The site on the SH3b domain-containing protein from Methylobacterium posed a mixed chemical problem. Built mostly from loops, it set several arginines among acidic and small polar side chains, with only a few leucines and a tyrosine offering hydrophobic surface. A binder had to fit that patchwork while making up for the water it displaced.

Target sequence: MRFRLILALALTAVPAFAETGAFRVDGLRRGDGLSIRETPDASAPVLGQAPEGARLSGFGCTNETPSGLTWCRVKAGPILGWARRRYLAPD

Starting nanobody (VHH): QVQLQESGGGLVQAGGSLRLSCAASGRTSSIYTMGWFRQAPGKEREFVAAISWSGGSTYDADSVKGRFAISRDNAKNTVYLQMNSLKPEDTAVYYCAAEGPDGDYSGRLGYAYWGQGTQVTVSS

Folding the sequences together gives this model.
């Protein structure tokens, strides 16, 4: 059991760009917020939002998602969840 | 705005091949990830394949892995789906979709722009 769980996590390894560190929300339409979701899927419950220019901590990204879009694990203040990589710029 | 137009669909025998094209026009500089979806009669629209802005990252659904290949020609603003070893269960309307710069698209599988679809029919 434990070896299979470890292998599954390794198979979801993040692409070769910076997987951790500071990000800034960038590229939203005026007035939009960046949804931070429970799972990396556009239909998942929104845990919170971050405005354009907000600083986030990043913990890795994957394109192995239901839509094929790339999502990253992020923290915005007390909120830990998933956000679209598309709207994250290195800070 | 961005418009997407699929082409290349048709009737093909099982085991055959087709290449679908999706031409993007309009404000194409705002396009990031592009993908293909399909919807068979009586079924939900399902993910097929996606390709990143640079064309370096692709992801294929398990049901088509090894048989379909997505590719991109940035000079033509066109994405292709090469479909090989076609099976009757591949029969569906195939839709092209594009990730745009605009907000969250939770009713749209995360994609801002969609084509009208092209029919692929695989006869046994």
């Amino acid at each position: 059991m434990r070896f299979r769980l470890i292998l599954a996590l390794a198979l979801t390894a993040v692409p070769a760009f910076a997987e951790t560190g500071a990000f800034r929300v960038d590229g939203l339409r005026r007035g939009d917020g960046l949804s931070i979701r429970e799972t990396p899927d556009a239909s998942a419950p929104v845990l919170g939002q971050a405005p354009e220019g907000a600083r986030l901590s990043g913990f890795g990204c994957t394109n192995e998602t239901p839509s094929g879009l790339t999502w990253c694990r992020v923290k915005a203040g007390p909120i830990l969840g998933w956000a679209r990589r598309r709207y994250l710029a290195p800070d | 705005q961005v418009q997407l137009q699929e082409s290349g669909g048709g009737l093909v025998q099982a085991g055959g091949s087709l290449r679908l094209s999706c031409a993007a026009s309009g404000r194409t500089s705002s396009i990031y990830t592009m993908g293909w979806f399909r919807q068979a009669p009586g079924k939900e629209r399902e993910f097929v394949a996606a390709i990143s802005w640079s064309g370096g990252s692709t992801y294929d659904a398990d049901s088509v892995k090894g048989r379909f290949a997505i590719s991109r020609d940035n000079a033509k603003n066109t994405v292709y789906l090469q479909m090989n070893s076609l099976k009757p269960e591949d029969t569906a309307v195939y839709y092209c979709a594009a990730e745009g710069p605009d907000g969250d698209y939770s009713g749209r599988l995360g994609y801002a722009y969609w084509g009208q679809g092209t029919q692929v029919t695989v006869s046994s």

All structures and binding effects here were computed, not measured, and may be mistaken. Numbering runs sequentially along each chain, without an antibody scheme. Each design was made from, and compared with, the best so far, called the parent sequence.

The first design, G103D/L109R/Y111R, altered CDR3. Gly103 had made a backbone hydrogen bond to target Tyr87, and Leu109 had only grazed the surface. Tyr111 had rested on target Ser67 and Leu69, hydrogen bonding to the Ser67 backbone. With these changes, the binder likely ranked below the parent sequence. No reliable pose emerged. Replacing an aromatic contact and bringing arginines toward an arginine-rich site were plausible costs.

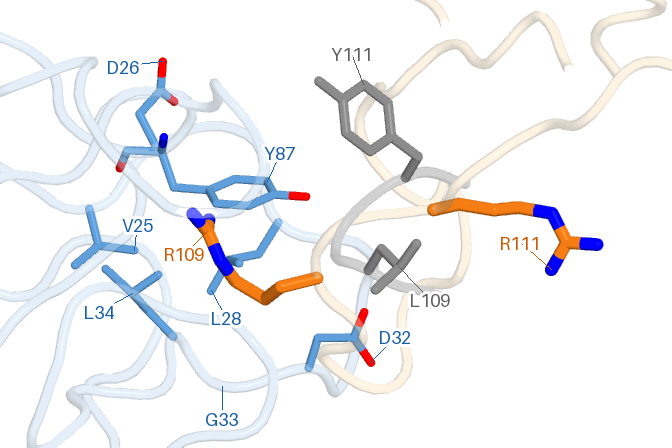
L109R and Y111R with target Asp32, Leu34 and Tyr87, showing old side chains in gray, new ones in orange and target residues in blue. These views use one predicted model apiece and draw its polar contacts as dashes; a bond that most other predictions lack is treated as absent in the text.

G103V/D104A replaced the same glycine along with Asp104, which had formed a salt bridge with target Arg37. My guess from the prediction was that this weakened binding. The variant could not be placed with confidence. Alanine offered arginine no charge, and branched valine may have restricted the loop.

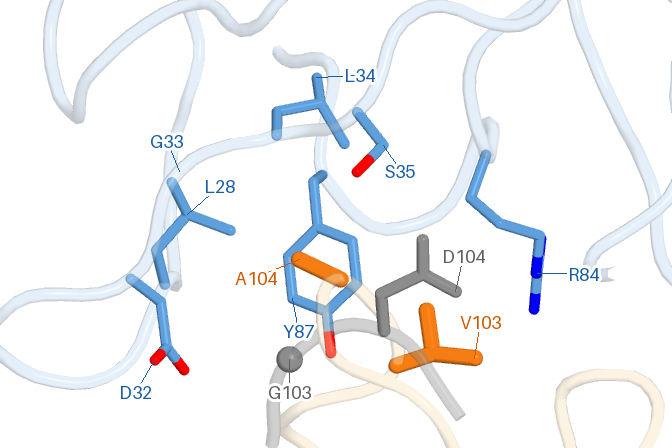
G103V and D104A with target Leu34, Ser35, Arg84 and Tyr87.

D104G/S106T changed that salt-bridging aspartate and Ser106, which had brushed target Arg37 and Ala42. The variant probably bound less strongly, by prediction, and its pose was uncertain. Loss of the carboxylate, shared with the previous design, was a reasonable suspect, though neither design isolated it.

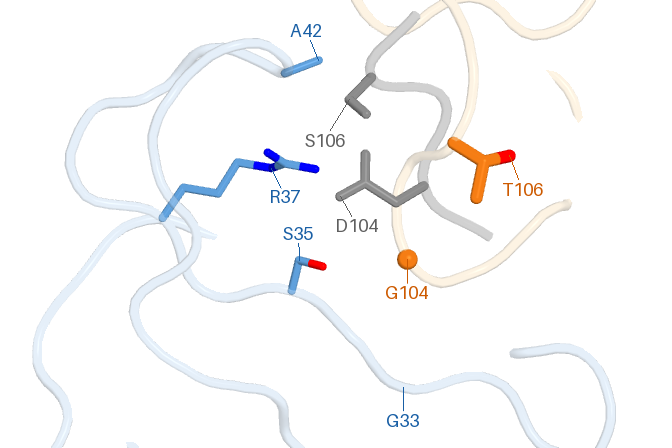
D104G and S106T with target Ser35, Arg37 and Ala42.

T33D/D102E spanned CDR1 and CDR3. Thr33 had lain against target Leu69, while Asp102 had paired with target Arg29 and made a backbone hydrogen bond to Tyr87. The double change was predicted to help binding and became the parent sequence. Asp33 hydrogen bonded to both the backbone and side chain of target Thr70. Glu102 gave up Arg29 but bonded to target Ser35 and leaned on Tyr87, keeping the backbone bond. Binder Ser57 gained a backbone bond to target Asn63. A short carboxylate seemed well suited to the donors on Thr70, although the credit could not be divided.

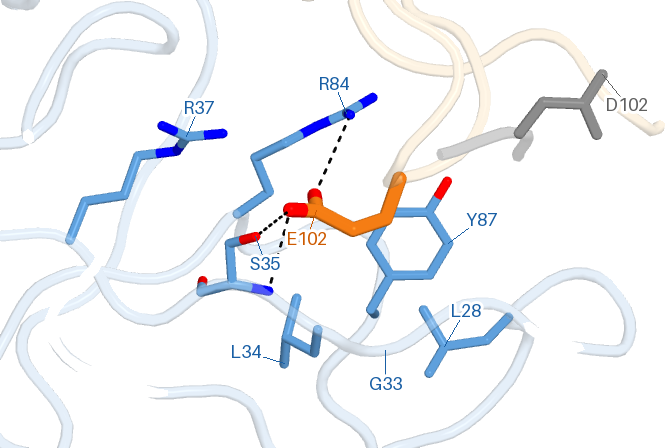
D102E with target Ser35, Arg37, Arg84 and Tyr87.

D104G/L109I/Y111W came next. Asp104 now had no steady partner, Leu109 touched target Ser67, and Tyr111 retained its contacts with target Ser67 and Leu69. With the parent sequence as the baseline, these changes sharply lowered predicted affinity. No dependable complex resulted. Tryptophan, larger and lacking the hydroxyl, may have fitted the tyrosine's place poorly, and glycine may have loosened the loop.

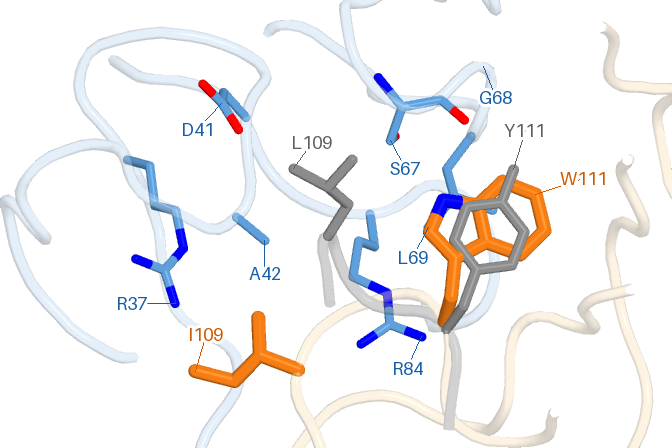
Y111W and L109I with target Ser67, Gly68 and Leu69.

In G55S/E102D/L109S, Gly55 of CDR2 had lacked a steady contact, Glu102 had engaged target Ser35 and Tyr87, and Leu109 had met target Ser67. Our model estimated that the combination boosted binding, and all three changes were carried forward. Ser55 touched target Phe17, the restored Asp102 lay against target Arg29, and Ser109 only skimmed the surface. Binder Ser52 gained a hydrogen bond to target Thr70, while binder Ser54 bonded to Glu19 and contacted Arg85. Fuller engagement of CDR2 may have explained the gain.

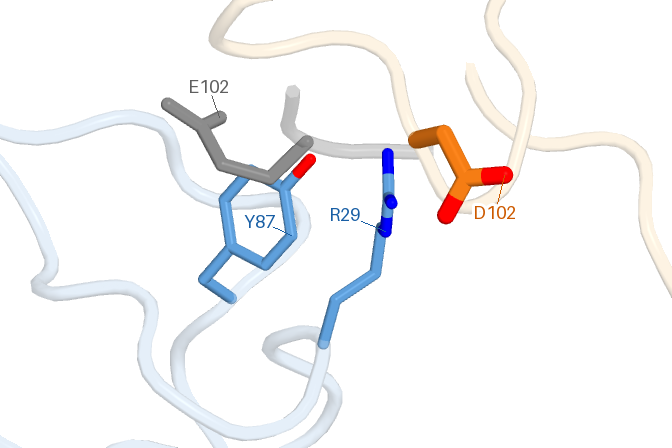
E102D with target Arg29 and Tyr87.

Y32A/P101S replaced Tyr32 in CDR1, which had leaned on target Arg86, and Pro101 in CDR3, which had made backbone hydrogen bonds to target Arg86 and Tyr87. With this pair, the binder likely ranked far below the parent sequence. Its placement was unresolved. Alanine may have left Arg86 without a side-chain partner, while serine removed proline's restraint on the loop.

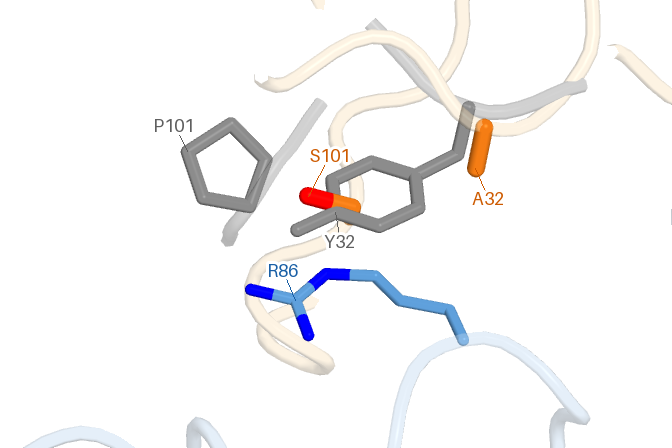
P101S and Y32A with target Arg86.

D33H/I51L changed the aspartate that held target Thr70 and touched Leu69, plus Ile51 of CDR2, which scarcely reached target Asn63. My reading of the prediction was that binding weakened greatly. There was no trustworthy pose, but a bulkier, mostly neutral histidine seemed unlikely to reproduce the carboxylate's hydrogen bonds.

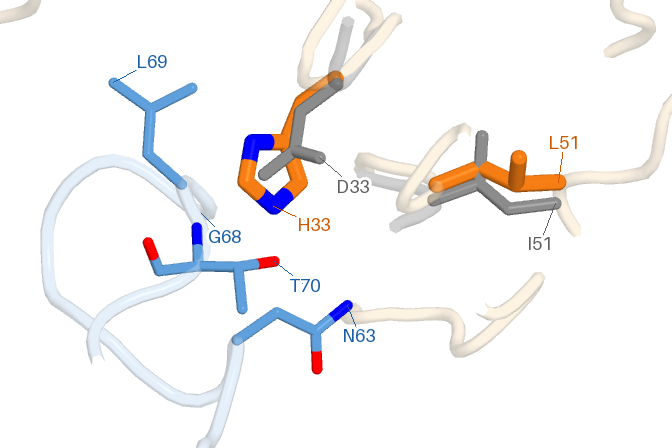
D33H and I51L with target Asn63, Leu69 and Thr70.

S52H/Y105R replaced Ser52, hydrogen bonded to target Thr70, and Tyr105 of CDR3, which lay across target Arg29 and Asp32. The variant was predicted to bind much less strongly. Yet His52 bonded to target Glu19 and Thr70 and touched Phe17, and Arg105 formed a salt bridge with target Asp32. Arg105 also sat close to the like charge of target Arg29, and binder Ser54 lost its contact with Arg85. Repulsion and a disturbed CDR2 may have outweighed the added bonds.

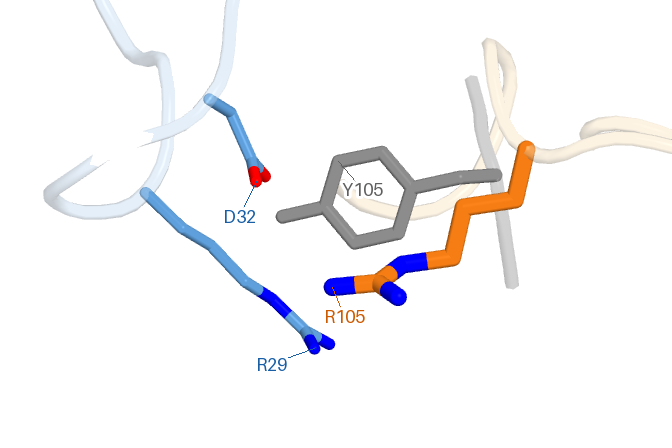
Y105R with target Arg29 and Asp32.

Y59L/Y105W exchanged Tyr59 of CDR2, which had rested on target Asn63 and Glu64, and the tyrosine beside target Arg29 and Asp32. The change was expected to hurt binding badly. No convincing pose was found, so contacts could not explain the result, though both replacements put less polar side chains at polar patches.

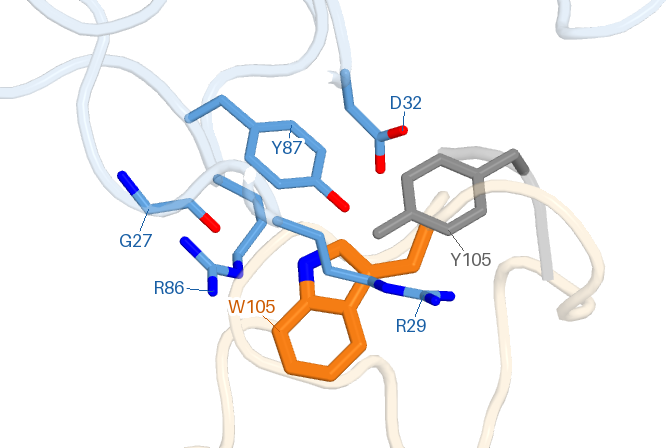
Y105W with target Arg29, Asp32 and Tyr87.

S52N/G110F altered the serine bonded to target Thr70 and Gly110 of CDR3, in faint contact with target Leu69 and Arg84. Relative to the parent sequence, it lowered computed affinity steeply and left the pose in doubt. Phenylalanine may have needed more room than existed. Alternatively, binder position 52 may have preferred a small residue, as the histidine design also suggested.

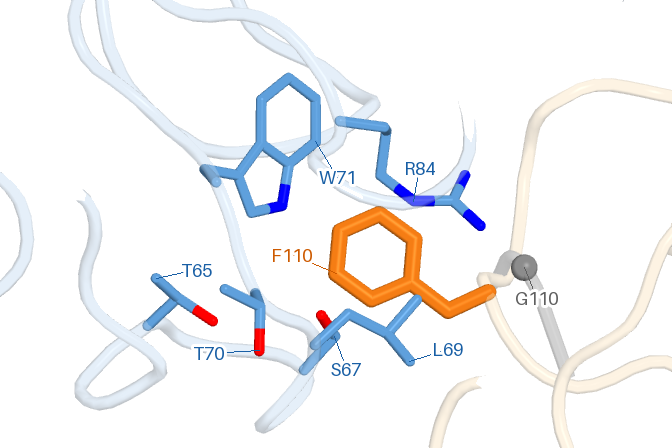
G110F with target Leu69, Trp71 and Arg84.

In S54D/D102F, Ser54 had bonded to target Glu19 and touched Arg85, while Asp102 had lain against target Arg29. Our model estimated that the pair greatly diminished binding. Without a settled complex, I could only infer that Asp54 was repelled by target Glu19, or that phenylalanine removed a useful charge near the arginines.

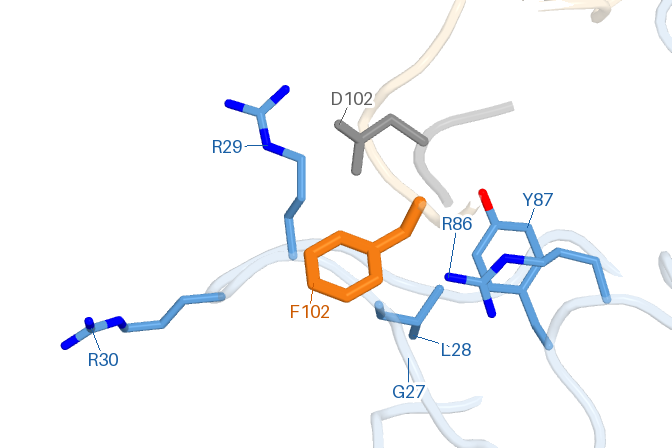
D102F with target Arg29, Arg86 and Tyr87.

Y59N/Y105S revisited the tyrosines, the first on target Asn63 and Glu64 and the second on target Arg29 and Asp32. With these changes, the binder likely ranked above the parent sequence, which it replaced. Asn59 kept both contacts and added a hydrogen bond to the Asn63 backbone. Ser105 touched the target only lightly, but its neighbors shifted. Binder Asp102 gained a backbone bond to target Tyr87 as Pro101 lost one, and binder Asp104 met target Leu34 and bonded to the Ser35 backbone. Removing the ring at 105 may have let the acidic loop settle closer.

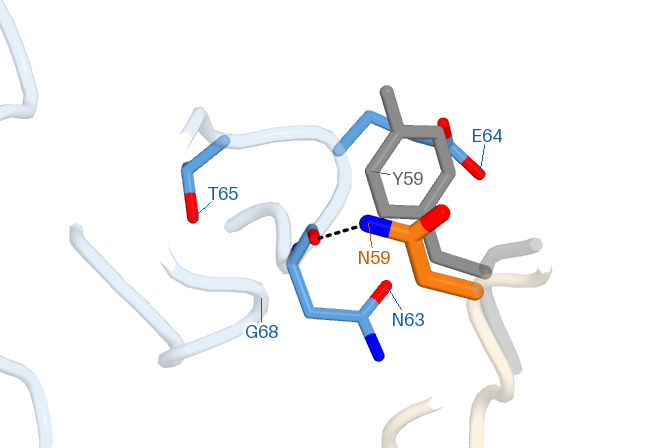
Y59N with target Asn63, Glu64 and Thr65.

D33T/D102N neutralized two binder aspartates. Asp33 had held target Thr70, and Asp102 by now formed a salt bridge with target Arg84 alongside its backbone bond to Tyr87. My guess, following the model, was that binding became far weaker. The pose was indeterminate. Since both replacements were polar and similar in size to aspartate, the carboxylate itself probably mattered at one or both positions.

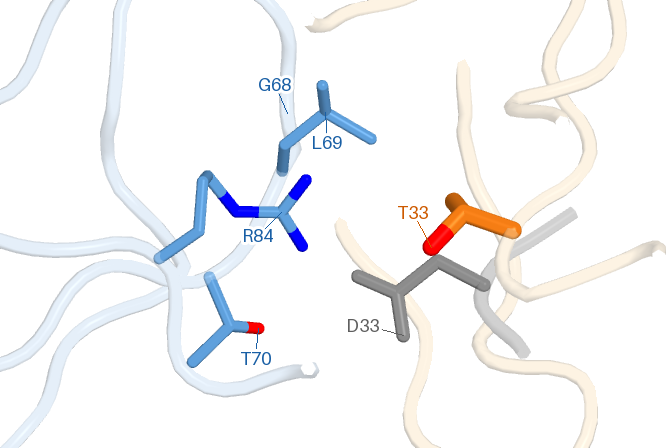
D33T with target Leu69, Thr70 and Arg84.

S54R/E99K replaced Ser54, beside target Glu19 and Arg85, and Glu99 of CDR3, which had formed a salt bridge with target Arg84 and contacted Leu69 and Arg86. The variant probably bound far less strongly, as modelled, and had no clear placement. Positive charges facing the target's arginines were the likely cause.

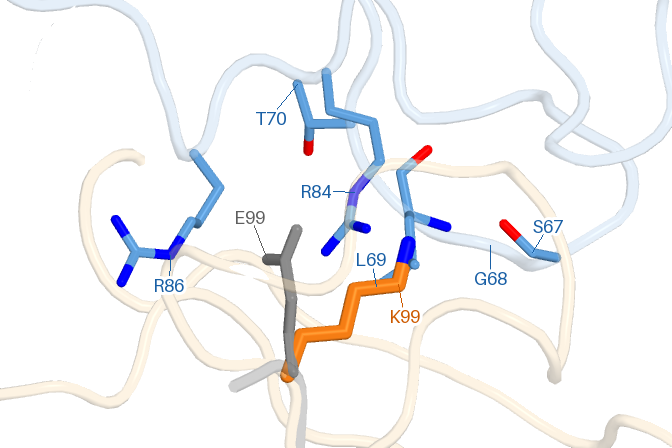
E99K with target Leu69, Arg84 and Arg86.

In Y32D/G103D, binder Tyr32 had rested on target Arg86, and Gly103 had only grazed target Asp32 and Tyr87. The change was predicted to help binding, and both aspartates were kept. The binder's new Asp32 preserved the Arg86 contact and added a salt bridge, which the earlier alanine could not offer. Asp103 paired with target Arg29 despite lying near the target's own Asp32. Binder Ser30 and Pro101 gained contacts with Arg86, while binder Glu99 lost its packing against Arg84 and Asp104 lost a backbone bond to Arg37. The new charge pairs presumably outweighed those costs.

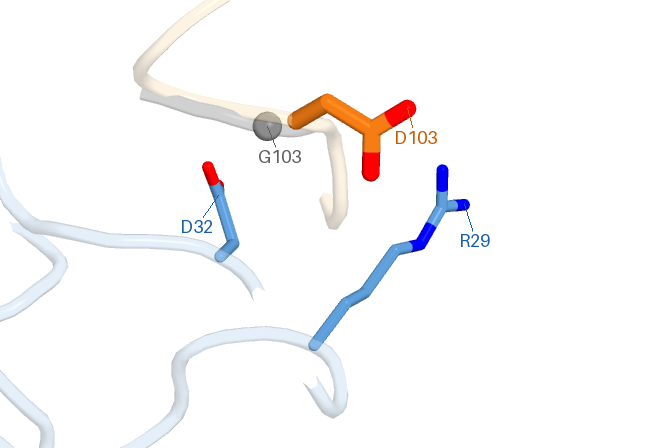
G103D with target Arg29 and Asp32.

D102S/D104F replaced two aspartates that both now formed salt bridges with target Arg84. Asp102 had also hydrogen bonded to target Tyr87, while Asp104 had bonded to target Asp32 and Ser35 and touched Leu34 and Tyr87. Against the parent sequence, the pair lowered predicted affinity severely. Ser102 kept only the backbone bond to Tyr87, Phe104 kept only the packing, and binder Ser105 lost its bonds to target Asp32. Hydrophobic contact apparently could not replace the charged network.

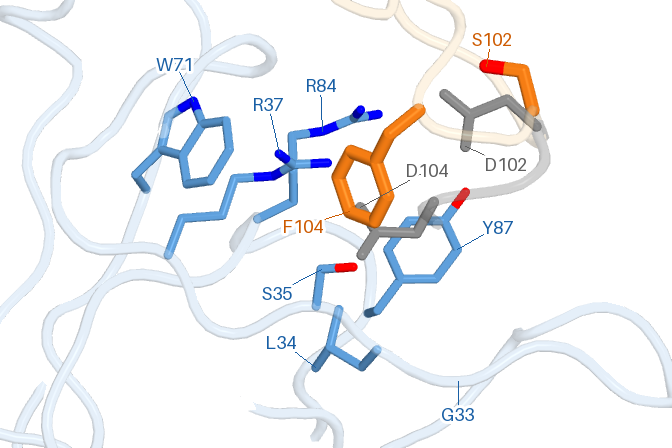
D104F and D102S with target Leu34, Ser35, Arg84 and Tyr87.

N59Y/E99T changed Asn59, bonded to the backbones of target Asn63 and Thr65, and Glu99, still paired with target Arg84. Our model estimated that it diminished binding greatly, and no credible pose appeared. Tyrosine at 59 had allowed a defined complex earlier, so I suspected mainly the lost glutamate, without proof.

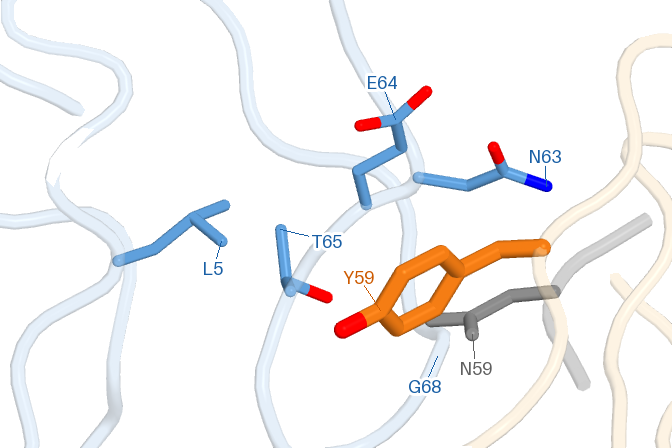
N59Y with target Asn63, Glu64 and Thr65.

The best design overall carried Y32D/T33D/G55S/Y59N/G103D/Y105S/L109S, with position 102 back at its original aspartate. It was predicted to bind far better than the starting nanobody, through a confidently modelled interface.

Final sequence: QVQLQESGGGLVQAGGSLRLSCAASGRTSSIDDMGWFRQAPGKEREFVAAISWSSGSTNDADSVKGRFAISRDNAKNTVYLQMNSLKPEDTAVYYCAAEGPDDDSSGRSGYAYWGQGTQVTVSS

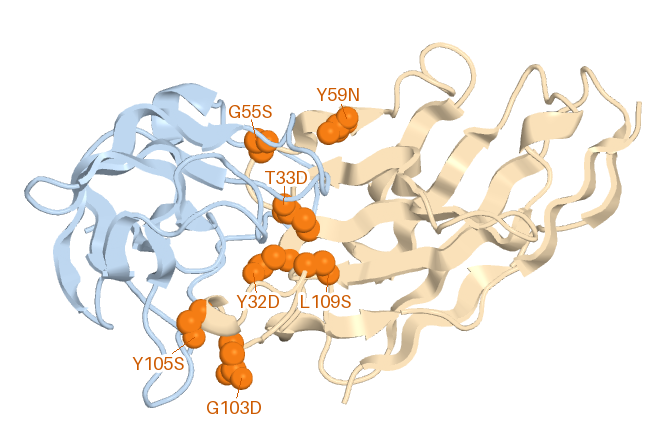
The whole final complex, with the target in pale blue, the binder in pale orange and side chains that differ from the start as orange spheres.

Because changes always came in groups, preferences at single positions remained inferences. Above all, the predictions favored binder carboxylates facing target arginines: Asp32 for Arg86, Asp103 for Arg29, and Glu99, Asp102 and Asp104 around Arg84. Along the target loop from Asn63 to Thr70, they favored compact hydrogen-bonding side chains, namely binder Asp33, Ser52 and Asn59, with Phe47, Ala50 and Tyr111 covering target Ser67 to Leu69. They also favored keeping binder Pro101 and accepted small serines at 55, 105 and 109. They disfavored new positive charges, neutral replacements for the interface acids, a charge of either sign at binder position 54, and added bulk at 52, 105, 110 or 111.